Designing an antibody Fv against 4a-hydroxytetrahydrobiopterin dehydratase

The target was this gammaproteobacterial 4a-hydroxytetrahydrobiopterin dehydratase sequence: MTTHWTEVGNPPRMEARFDFDSYDELSQFLDRAAALSEERDVHADMSFDRQSVRMKLHAPSREEGFTEGQQGLAAALERLASGETA

The starting antibody Fv was: VH: EVQLVESGGGLVQPGKSLKLSCEASGFTSNIYYMHWVRQAPGRGLESVAYISSDGGSTKYADAVKGRFTVSRDNAKNLLFLQMNILKSEDTAMYYCARNKYALRYWGQGTMVTVSS VL: DIQMTQSPSSLPASLGDRVTINCQASQDISQYLNWYQQKPGKAPKLLIYYAGLLADGVPSRFSGSGSGRDSSFTISSLESEDIGSYYCQQAKSSPATFGPGTKLEIK

Computed backbone of the complex, before any changes:
């Protein structure tokens, strides 16, 4: 299911790249992602290249792994990127 | 075509109130964060407030906290700024603008002058 | 709040000149840095987003670069339509804050 997210590193982090055809599409995605992040109080680090964004979620520690909130945000962003929106 | 049109500006005495409106068209309002940005005559741009897409989260510049309230009516594509206890330093052109991280679309502004 | 500075505050230049405007943040803003052009009597217009990406419809003579605290904006060959004021803006933390502006004038 998670086609954009990969787990890397130690301590672990999840990373995903989302690509868009225009600034307008990227900016719509970012505003929707911001709403999802605020709703969950979980925020990814972002970096940008052309009309794409890379998002990173860092596990609090190796022992704890990713929080339920981080996993929920990653799943919601995956659904958003695949066109599953209200 | 995306359009943002501000209204409600005018001349007002210190201590009084004004309510600004921004009418949005050409996009689905409930997707986007919206902002109020002001510019005093001959001066630079200053962020005033922003509001999340559903209206649930708001932030304000320190200079206006407790005096200004941003709100929105997504069914009517309207954004509002209630400005209370106005001061001379609030004199500025007030713009509404769209998007969380980069302000792609701006209105043409409405002028607020606070003077005795 | 993150404070922004810009230099120079005023920049007289000739047509065809290469123009560079600098912007500095009081703390690390990563790539969350935008540039706006404001022509006299008009609303601001987004030119550059996320430090170096051109907004749709913006001519390629405009460019931006930077990360961390320091950013720059360049017009490779100044045209008469480029007269106006230029503002940087950080969007890392709320409230987003603007630099004080640079007024670009033709000599």
């Amino acid at each position: 299911m998670t086609t954009h997210w990969t787990e890397v590193g130690n301590p672990p982090r999840m990373e995903a790249r989302f690509d868009f055809d225009s600034y307008d599409e990227l900016s719509q995605f970012l505003d929707r992602a911001a709403a999802l992040s605020e709703e969950r109080d979980v925020h990814a680090d972002m970096s940008f290249d052309r009309q794409s964004v890379r998002m990173k979620l860092h596990a609090p520690s190796r022992e704890e792994g990713f929080t339920e909130g981080q996993q929920g945000l990653a799943a919601a962003l995956e659904r958003l990127a695949s066109g599953e929106t209200a | 075509e995306v359009q943002l049109v501000e209204s409600g500006g005018g001349l007002v005495q210190p201590g009084k109130s004004l309510k600004l409106s921004c009418e949005a068209s050409g996009f689905t309002s409930n997707i986007y964060y919206m902002h109020w940005v002001r510019q005093a005559p001959g001066r630079g741009l200053e962020s005033v407030a922003y509001i999340s897409s559903d209206g649930g989260s708001t932030k304000y510049a320190d200079a206006v906290k407790g005096r200004f309230t941003v709100s929105r009516d997504n069914a009517k594509n309207l954004l509002f700024l209630q400005m209370n206890i106005l001061k001379s330093e609030d004199t500025a052109m007030y713009y509404c603008a769209r998007n969380k991280y980069a302000l792609r679309y701006w209105g043409q502004g409405t002028m607020v002058t606070v003077s005795s | 709040d993150i404070q922004m500075t810009q230099s120079p505050s005023s920049l007289p230049a000739s047509l065809g000149d290469r123009v560079t405007i600098n912007c500095q943040a009081s703390q690390d803003i990563s790539q969350y840095l935008n540039w706006y052009q404001q022509k006299p009597g008009k609303a601001p217009k987004l030119l550059i987003y996320y430090a170096g990406l051109l907004a749709d419809g913006v001519p390629s003579r405009f460019s931006g670069s930077g990360s961390g605290r320091d950013s720059s904006f360049t017009i490779s060959s100044l045209e008469s339509e480029d007269i106006g004021s230029y503002y940087c803006q950080q969007a890392k933390s709320s409230p987003a804050t603007f630099g004080p502006g640079t007024k670009l004038e033709i000599k």

The site was a helical stretch from Tyr23 to Glu39, together with strand residues Met46 to Phe48 and the loop after them. Target residues carry no prefix here, while H: and L: mark the antibody's heavy and light chains, each numbered sequentially. All structures and binding outcomes were computed rather than measured. Each round was compared with the best design so far, called the baseline.

Round 1. We begin with H:tyrosine 33 to asparagine, H:tyrosine 101 to phenylalanine and L:tyrosine 50 to serine. H:Tyr33 had hydrogen-bonded to Asp31, Ala34 and Glu38, H:Tyr101 had rested on Leu30, Ala34 and Met46, and L:Tyr50 had covered Leu30 and Phe48. The combination was likely a large setback. No reliable pose emerged. Losing two aromatic rings may have stripped away too much contact surface, though no single swap could be blamed.

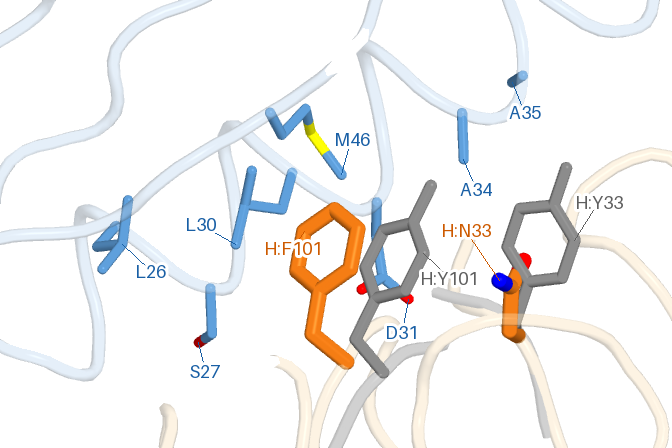
H:tyrosine 101 to phenylalanine and H:tyrosine 33 to asparagine, laid onto the earlier pose near Leu30, Asp31 and Ala34, with old side chains gray, new ones orange and target residues blue. In every panel, a dashed line is a polar contact in that particular model; the text counts only contacts that most of the models share.

Round 2. Next came H:asparagine 99 to lysine, H:lysine 100 to tyrosine and L:tyrosine 50 to phenylalanine. H:Asn99 and the backbone of H:Lys100 had both hydrogen-bonded to Asp31, while L:Tyr50 lay on Leu30 and Phe48. With these engineered in, the target was predicted to find the binder a far looser partner. The pose was again uncertain, but bulkier side chains may have crowded CDR-H3 near Asp31.

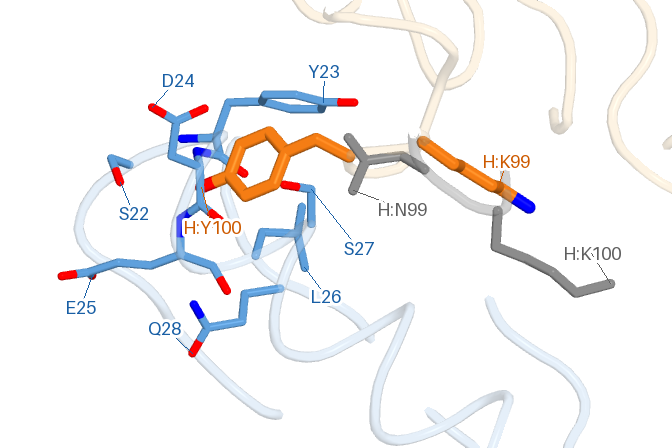
H:lysine 100 to tyrosine and H:asparagine 99 to lysine, laid onto the earlier pose near Tyr23, Asp24 and Ser27.

Round 3. H:isoleucine 31 to alanine trimmed a CDR-H1 side chain that had leaned on Gln28 and Arg32. This yielded a binder predicted to grip more firmly, and it became the baseline. The alanine touched only Gln28, but new hydrogen bonds linked H:Tyr33 to the Ala35 backbone, H:Tyr50 to Glu38 and L:Tyr50 to the Met46 backbone. Although some light-chain packing was lost, the smaller residue probably let the antibody settle better against the helix.

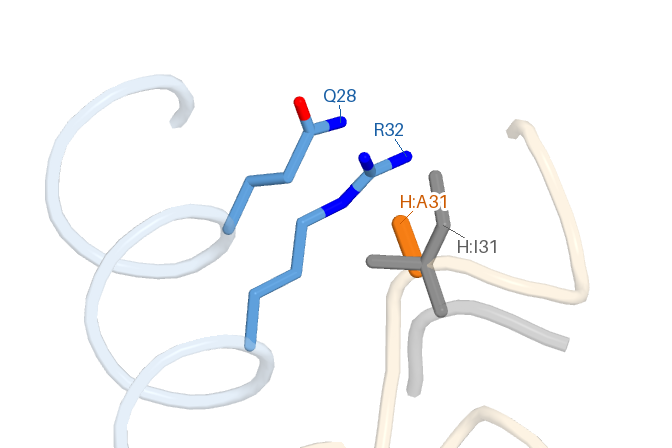
H:isoleucine 31 to alanine, beside Gln28 and Arg32.

Round 4. H:arginine 104 to aspartate reversed a charge in CDR-H3, at a residue with no steady target contact in this baseline. It was likely a large setback. No trustworthy pose remained, and the contacts did not explain why.

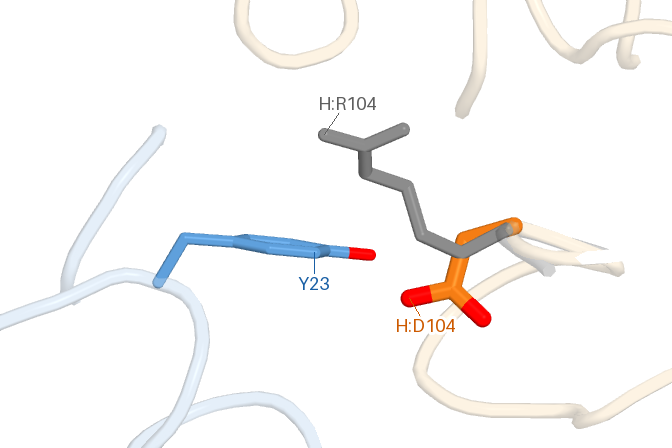
H:arginine 104 to aspartate, laid onto the earlier pose near Tyr23.

Round 5. The swaps were H:asparagine 99 to tyrosine, L:tyrosine 50 to glutamate and L:leucine 53 to phenylalanine. H:Asn99 had grazed Ser27 and Asp31, L:Tyr50 had met Met46 through Phe48, and L:Leu53 had touched Phe48 and Asp49. The target was expected to find this a much looser partner. The pose changed: H:Tyr99 met Thr85, L:Glu50 sat near the like-charged Asp31, and L:Phe53 had no steady contact. Putting a charge where a ring had covered Phe48 may have contributed.

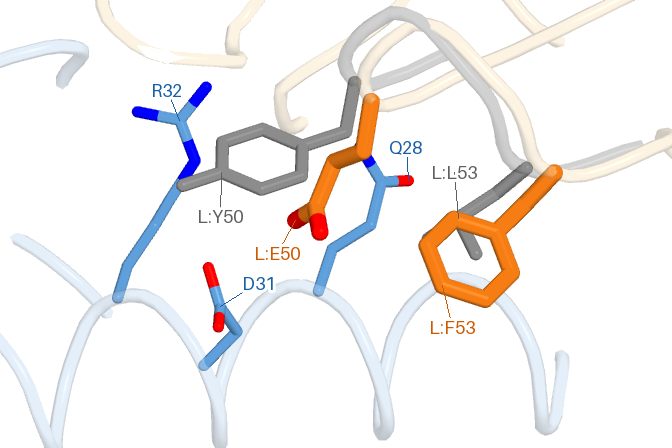
L:tyrosine 50 to glutamate and L:leucine 53 to phenylalanine near Gln28, Asp31 and Arg32, with the old binder laid onto the new pose.

Round 6. Here we had H:glycine 56 to arginine, H:serine 57 to isoleucine and H:alanine 102 to phenylalanine. Of the old residues, only H:Ser57 had steadily touched the target, at Glu38. The modelled grip was firmer, and all three were carried forward. H:Phe102 lay against Tyr23, Leu30 and Phe48, H:Ile57 spanned Glu38 and Glu39, and H:Arg56 just reached Glu39. Covering a hydrophobic patch and bringing positive charge toward the glutamates could both have helped, but their shares were not separated.

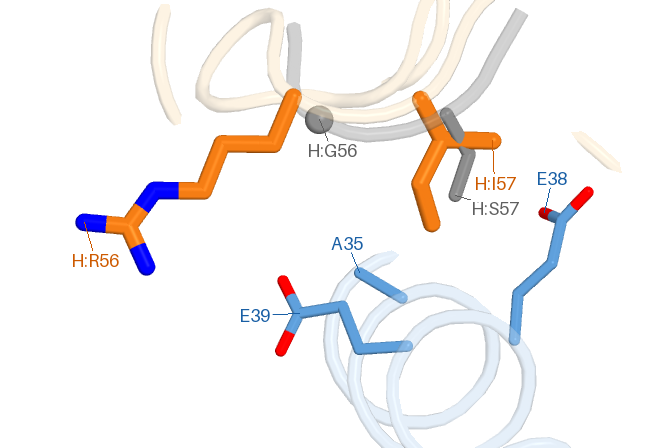
H:serine 57 to isoleucine and H:glycine 56 to arginine, near Ala35, Glu38 and Glu39.

Round 7. H:lysine 100 to arginine altered a residue that touched Ala34 and bonded to Asp31 through its backbone. It was likely a wash, and the baseline stayed. Arginine kept both contacts, as one would expect of a similar side chain on the same backbone, although H:Tyr50 and H:Tyr101 lost some packing.

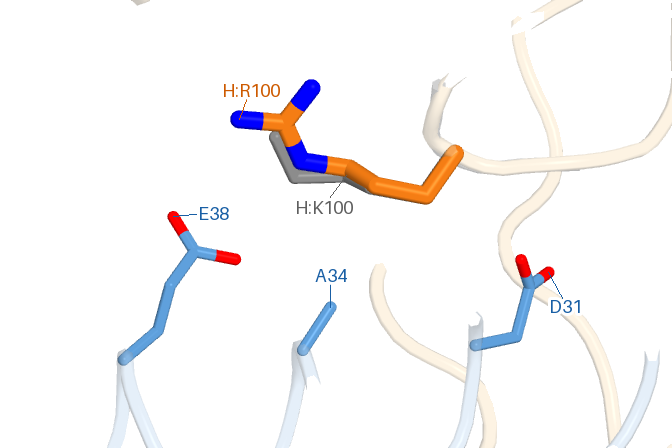
H:lysine 100 to arginine, near Asp31, Ala34 and Glu38.

Round 8. This round combined H:tyrosine 32 to valine, H:tyrosine 50 to tryptophan and L:tyrosine 50 to phenylalanine. H:Tyr32 had covered Ser27, Gln28 and Asp31, while H:Tyr50 had hydrogen-bonded to Glu38 and L:Tyr50 to the Met46 backbone. The target was predicted to find the result a far looser partner. H:Val32 reached only Asp31, H:Trp50 lost steady contact, and L:Phe50 touched Leu30 and Phe48 with no hydroxyl to offer. Reduced helix coverage and lost hydrogen bonds probably added up.

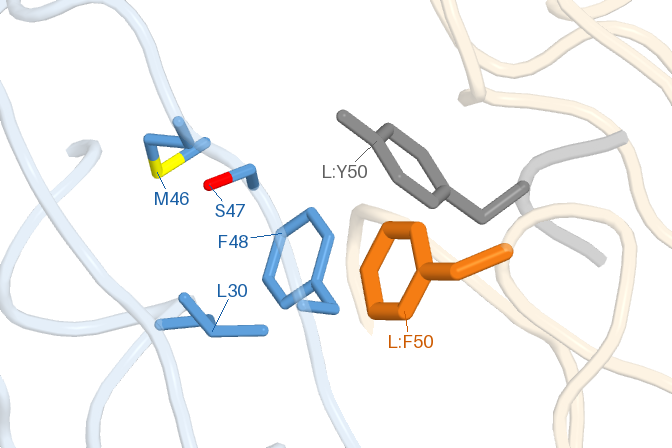
L:tyrosine 50 to phenylalanine, near Leu30, Met46, Ser47 and Phe48.

Round 9. Then came H:serine 52 to threonine, H:serine 53 to asparagine and L:tyrosine 32 to phenylalanine. H:Ser52 had no steady contact, H:Ser53 had brushed Ala35, and L:Tyr32 had rested on Met46 and hydrogen-bonded to its backbone. The resulting binder was computed to grip more firmly and became the baseline. L:Phe32 kept the Met46 packing without the bond, H:Thr52 skimmed Glu38, and H:Asn53 skimmed Arg32 and Ala35. These small changes did not clearly explain the gain, though the new baseline also showed a salt bridge from H:Arg56 to Glu39.

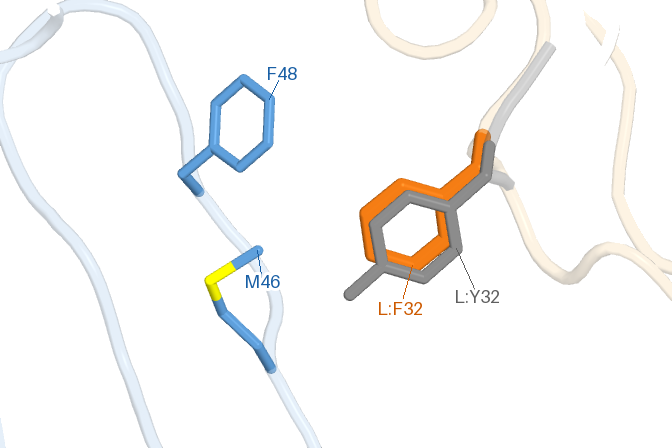
L:tyrosine 32 to phenylalanine, beside Met46 and Phe48.

Round 10. The swaps were H:tyrosine 32 to isoleucine, H:arginine 56 to leucine and H:phenylalanine 102 to leucine. H:Tyr32 had lain along Ser27, Gln28 and Asp31, H:Arg56 had paired with Glu39, and H:Phe102 had covered Tyr23, Leu30 and Phe48. Together they were likely a large setback. H:Ile32 shifted toward Arg32, H:Leu56 hardly met Glu39, and H:Leu102 kept only Tyr23. A new salt bridge from H:Lys59 to Glu38 apparently could not make up for the lost charge pair and hydrophobic cover.

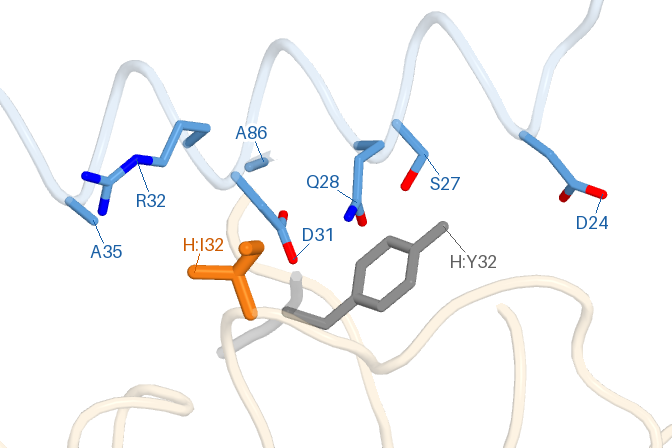
H:tyrosine 32 to isoleucine, near Ser27, Gln28, Asp31 and Arg32.

Round 11. H:lysine 100 to arginine and H:arginine 104 to aspartate returned, alongside L:leucine 33 to valine. H:Lys100 had met Asp31 and Ala34, H:Arg104 now rested on Tyr23, and L:Leu33 had no steady contact. The target was expected to find an essentially unchanged partner, so the baseline held. H:Arg100 kept the lysine's contacts, H:Asp104 added a hydrogen bond to Tyr23, and L:Val33 stayed clear. The loss of a salt bridge from L:Asp56 to Arg50 may have offset any gain.

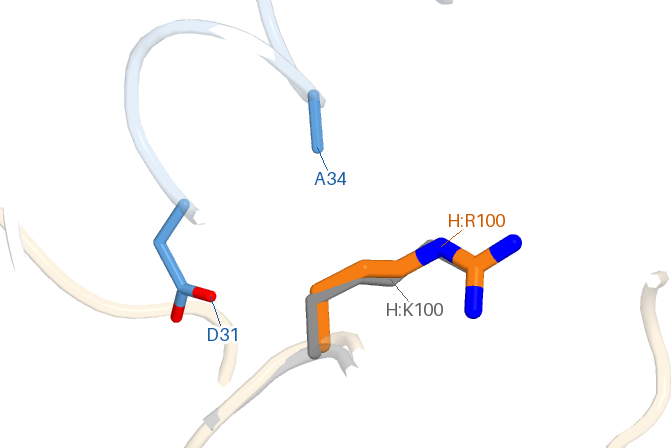
H:lysine 100 to arginine, beside Asp31 and Ala34.

Round 12. Next were H:asparagine 30 to phenylalanine, H:tyrosine 32 to serine and L:leucine 53 to glutamine. H:Asn30 had hydrogen-bonded to Arg32, H:Tyr32 had covered Ser27, Gln28 and Asp31, and L:Leu53 had touched Phe48 and Asp49. The predicted grip was less firm. H:Phe30 lost Arg32, H:Ser32 traded its packing for a hydrogen bond to Asp31, and L:Gln53 kept only Asp49. New contacts elsewhere, including a salt bridge from H:Arg104 to Asp24, seemingly fell short of replacing these.

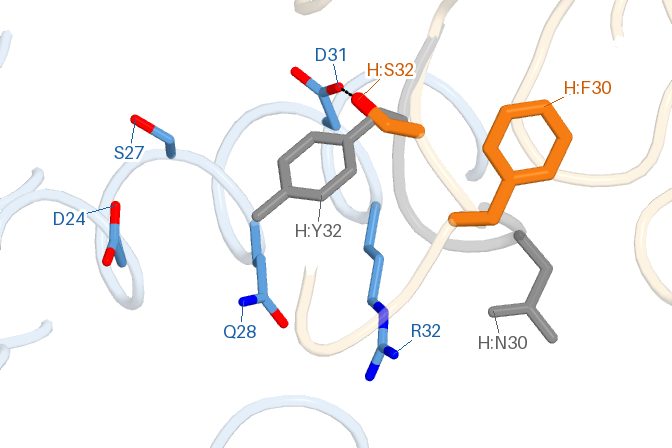
H:tyrosine 32 to serine and H:asparagine 30 to phenylalanine, near Gln28, Asp31 and Arg32.

Round 13. H:lysine 100 to arginine was tried alone on this baseline, where the lysine still met Asp31 and Ala34. It was likely a wash and was not kept. The contacts were unchanged, again suggesting that the two long, basic side chains were interchangeable here.

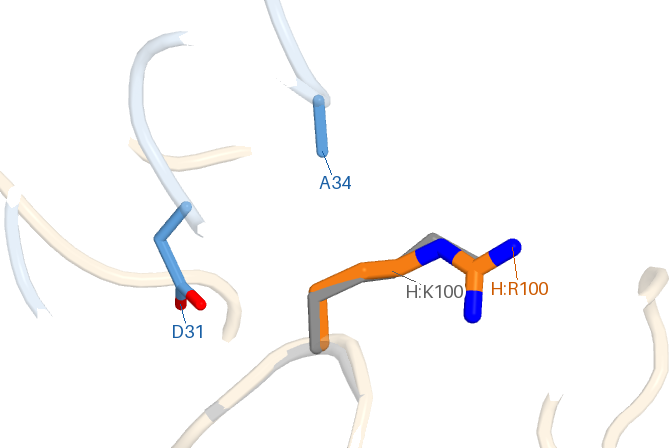
H:lysine 100 to arginine, with Asp31 and Ala34.

Round 14. H:arginine 104 to aspartate was also tried alone, replacing a side chain that rested on Tyr23. The target was predicted to find about the same partner, and the baseline stayed. Aspartate kept that contact and added a hydrogen bond to Tyr23. Notice that this very swap had fared far worse in round 4. The intervening changes, perhaps including H:Phe102 nearby, may have steadied the interface enough to tolerate it.

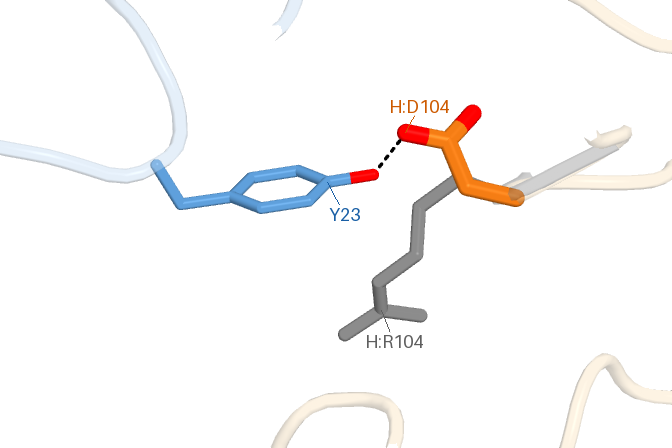
H:arginine 104 to aspartate, beside Tyr23.

Round 15. H:asparagine 99 to glycine removed a side chain only lightly in contact with Tyr23, Ser27 and Asp31. The binder was modelled to grip about as firmly, and the swap was not adopted. Glycine still brushed Asp31, so the asparagine side chain probably contributed little in this baseline.

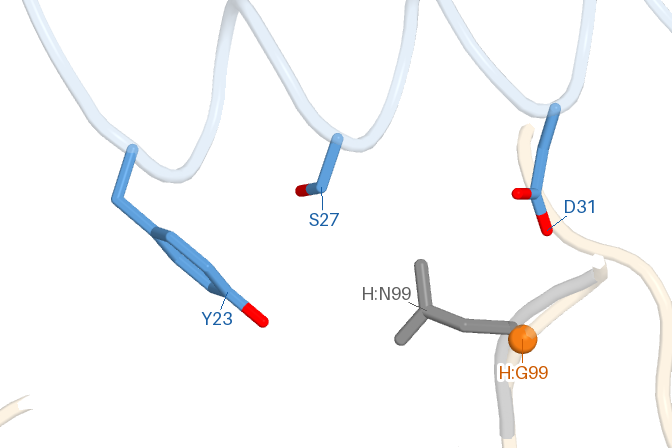
H:asparagine 99 to glycine, near Tyr23, Ser27 and Asp31.

Round 16. H:aspartate 54 to asparagine neutralized a CDR-H2 residue that sat close to the like-charged Glu39. It was likely a wash, leaving the baseline in place. The asparagine hydrogen-bonded to Glu39, but the old repulsion may have cost little with H:Arg56 nearby.

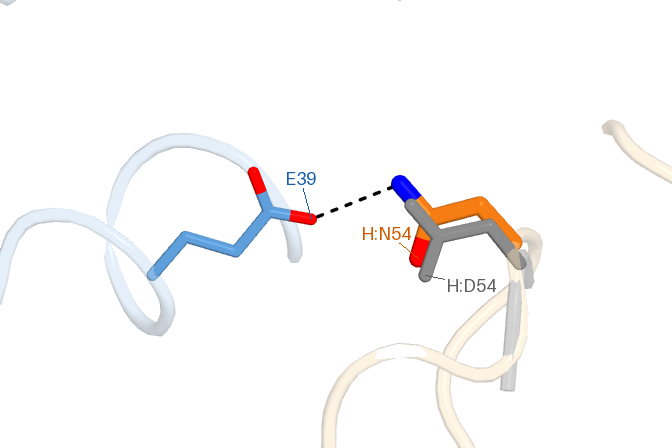
H:aspartate 54 to asparagine, beside Glu39.

The best design overall was the baseline from round 9, which carried the swaps of rounds 3, 6 and 9. It was predicted to bind far better than the start, with a confidently modelled interface.

Its sequence was: VH: EVQLVESGGGLVQPGKSLKLSCEASGFTSNAYYMHWVRQAPGRGLESVAYITNDGRITKYADAVKGRFTVSRDNAKNLLFLQMNILKSEDTAMYYCARNKYFLRYWGQGTMVTVSS VL: DIQMTQSPSSLPASLGDRVTINCQASQDISQFLNWYQQKPGKAPKLLIYYAGLLADGVPSRFSGSGSGRDSSFTISSLESEDIGSYYCQQAKSSPATFGPGTKLEIK

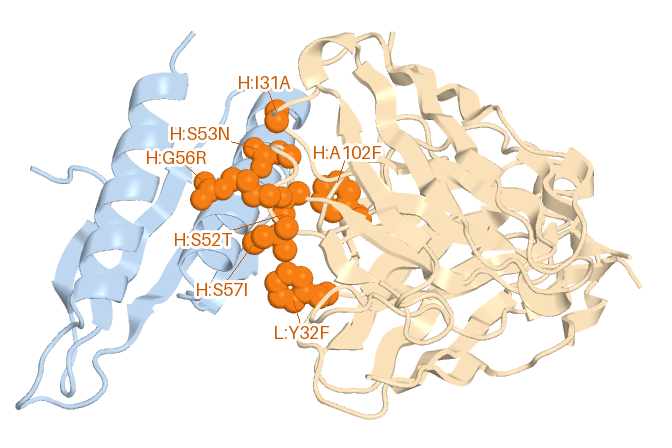
The whole final complex, with the target pale blue, the binder pale orange and side chains that differ from the start as orange spheres.

So what did this target want? Along the helix, the predictions favored a small residue at H:31, the one gain traced to a single swap. Around it they favored H:Asn30 bonding to Arg32, H:Tyr32 covering Ser27, Gln28 and Asp31, and H:Tyr33 and H:Tyr50 bonding to Glu38. Asp31 was held by backbone hydrogen bonds from H:33 and H:100, where lysine or arginine served equally. At the acidic end, the favored designs set a positive H:Arg56 against Glu39, with a branched H:Ile57 alongside.

Over Tyr23, Leu30, Met46 and Phe48, the predictions favored aromatic and hydrophobic cover from H:Tyr101, H:Phe102, L:Phe32, L:Tyr49, L:Tyr50 and L:Leu53, with L:Asp56 pairing with Arg50 at the edge. The final interface tolerated asparagine at H:54, glycine at H:99 and aspartate at H:104, though that aspartate depended on its background.

The predictions argued against shrinking H:Tyr32, H:Tyr33 or H:Phe102, replacing either chain's Tyr50, or putting bulk at H:99. Each of these came bundled with other swaps, so the warnings were firmer for the combinations than for any one position.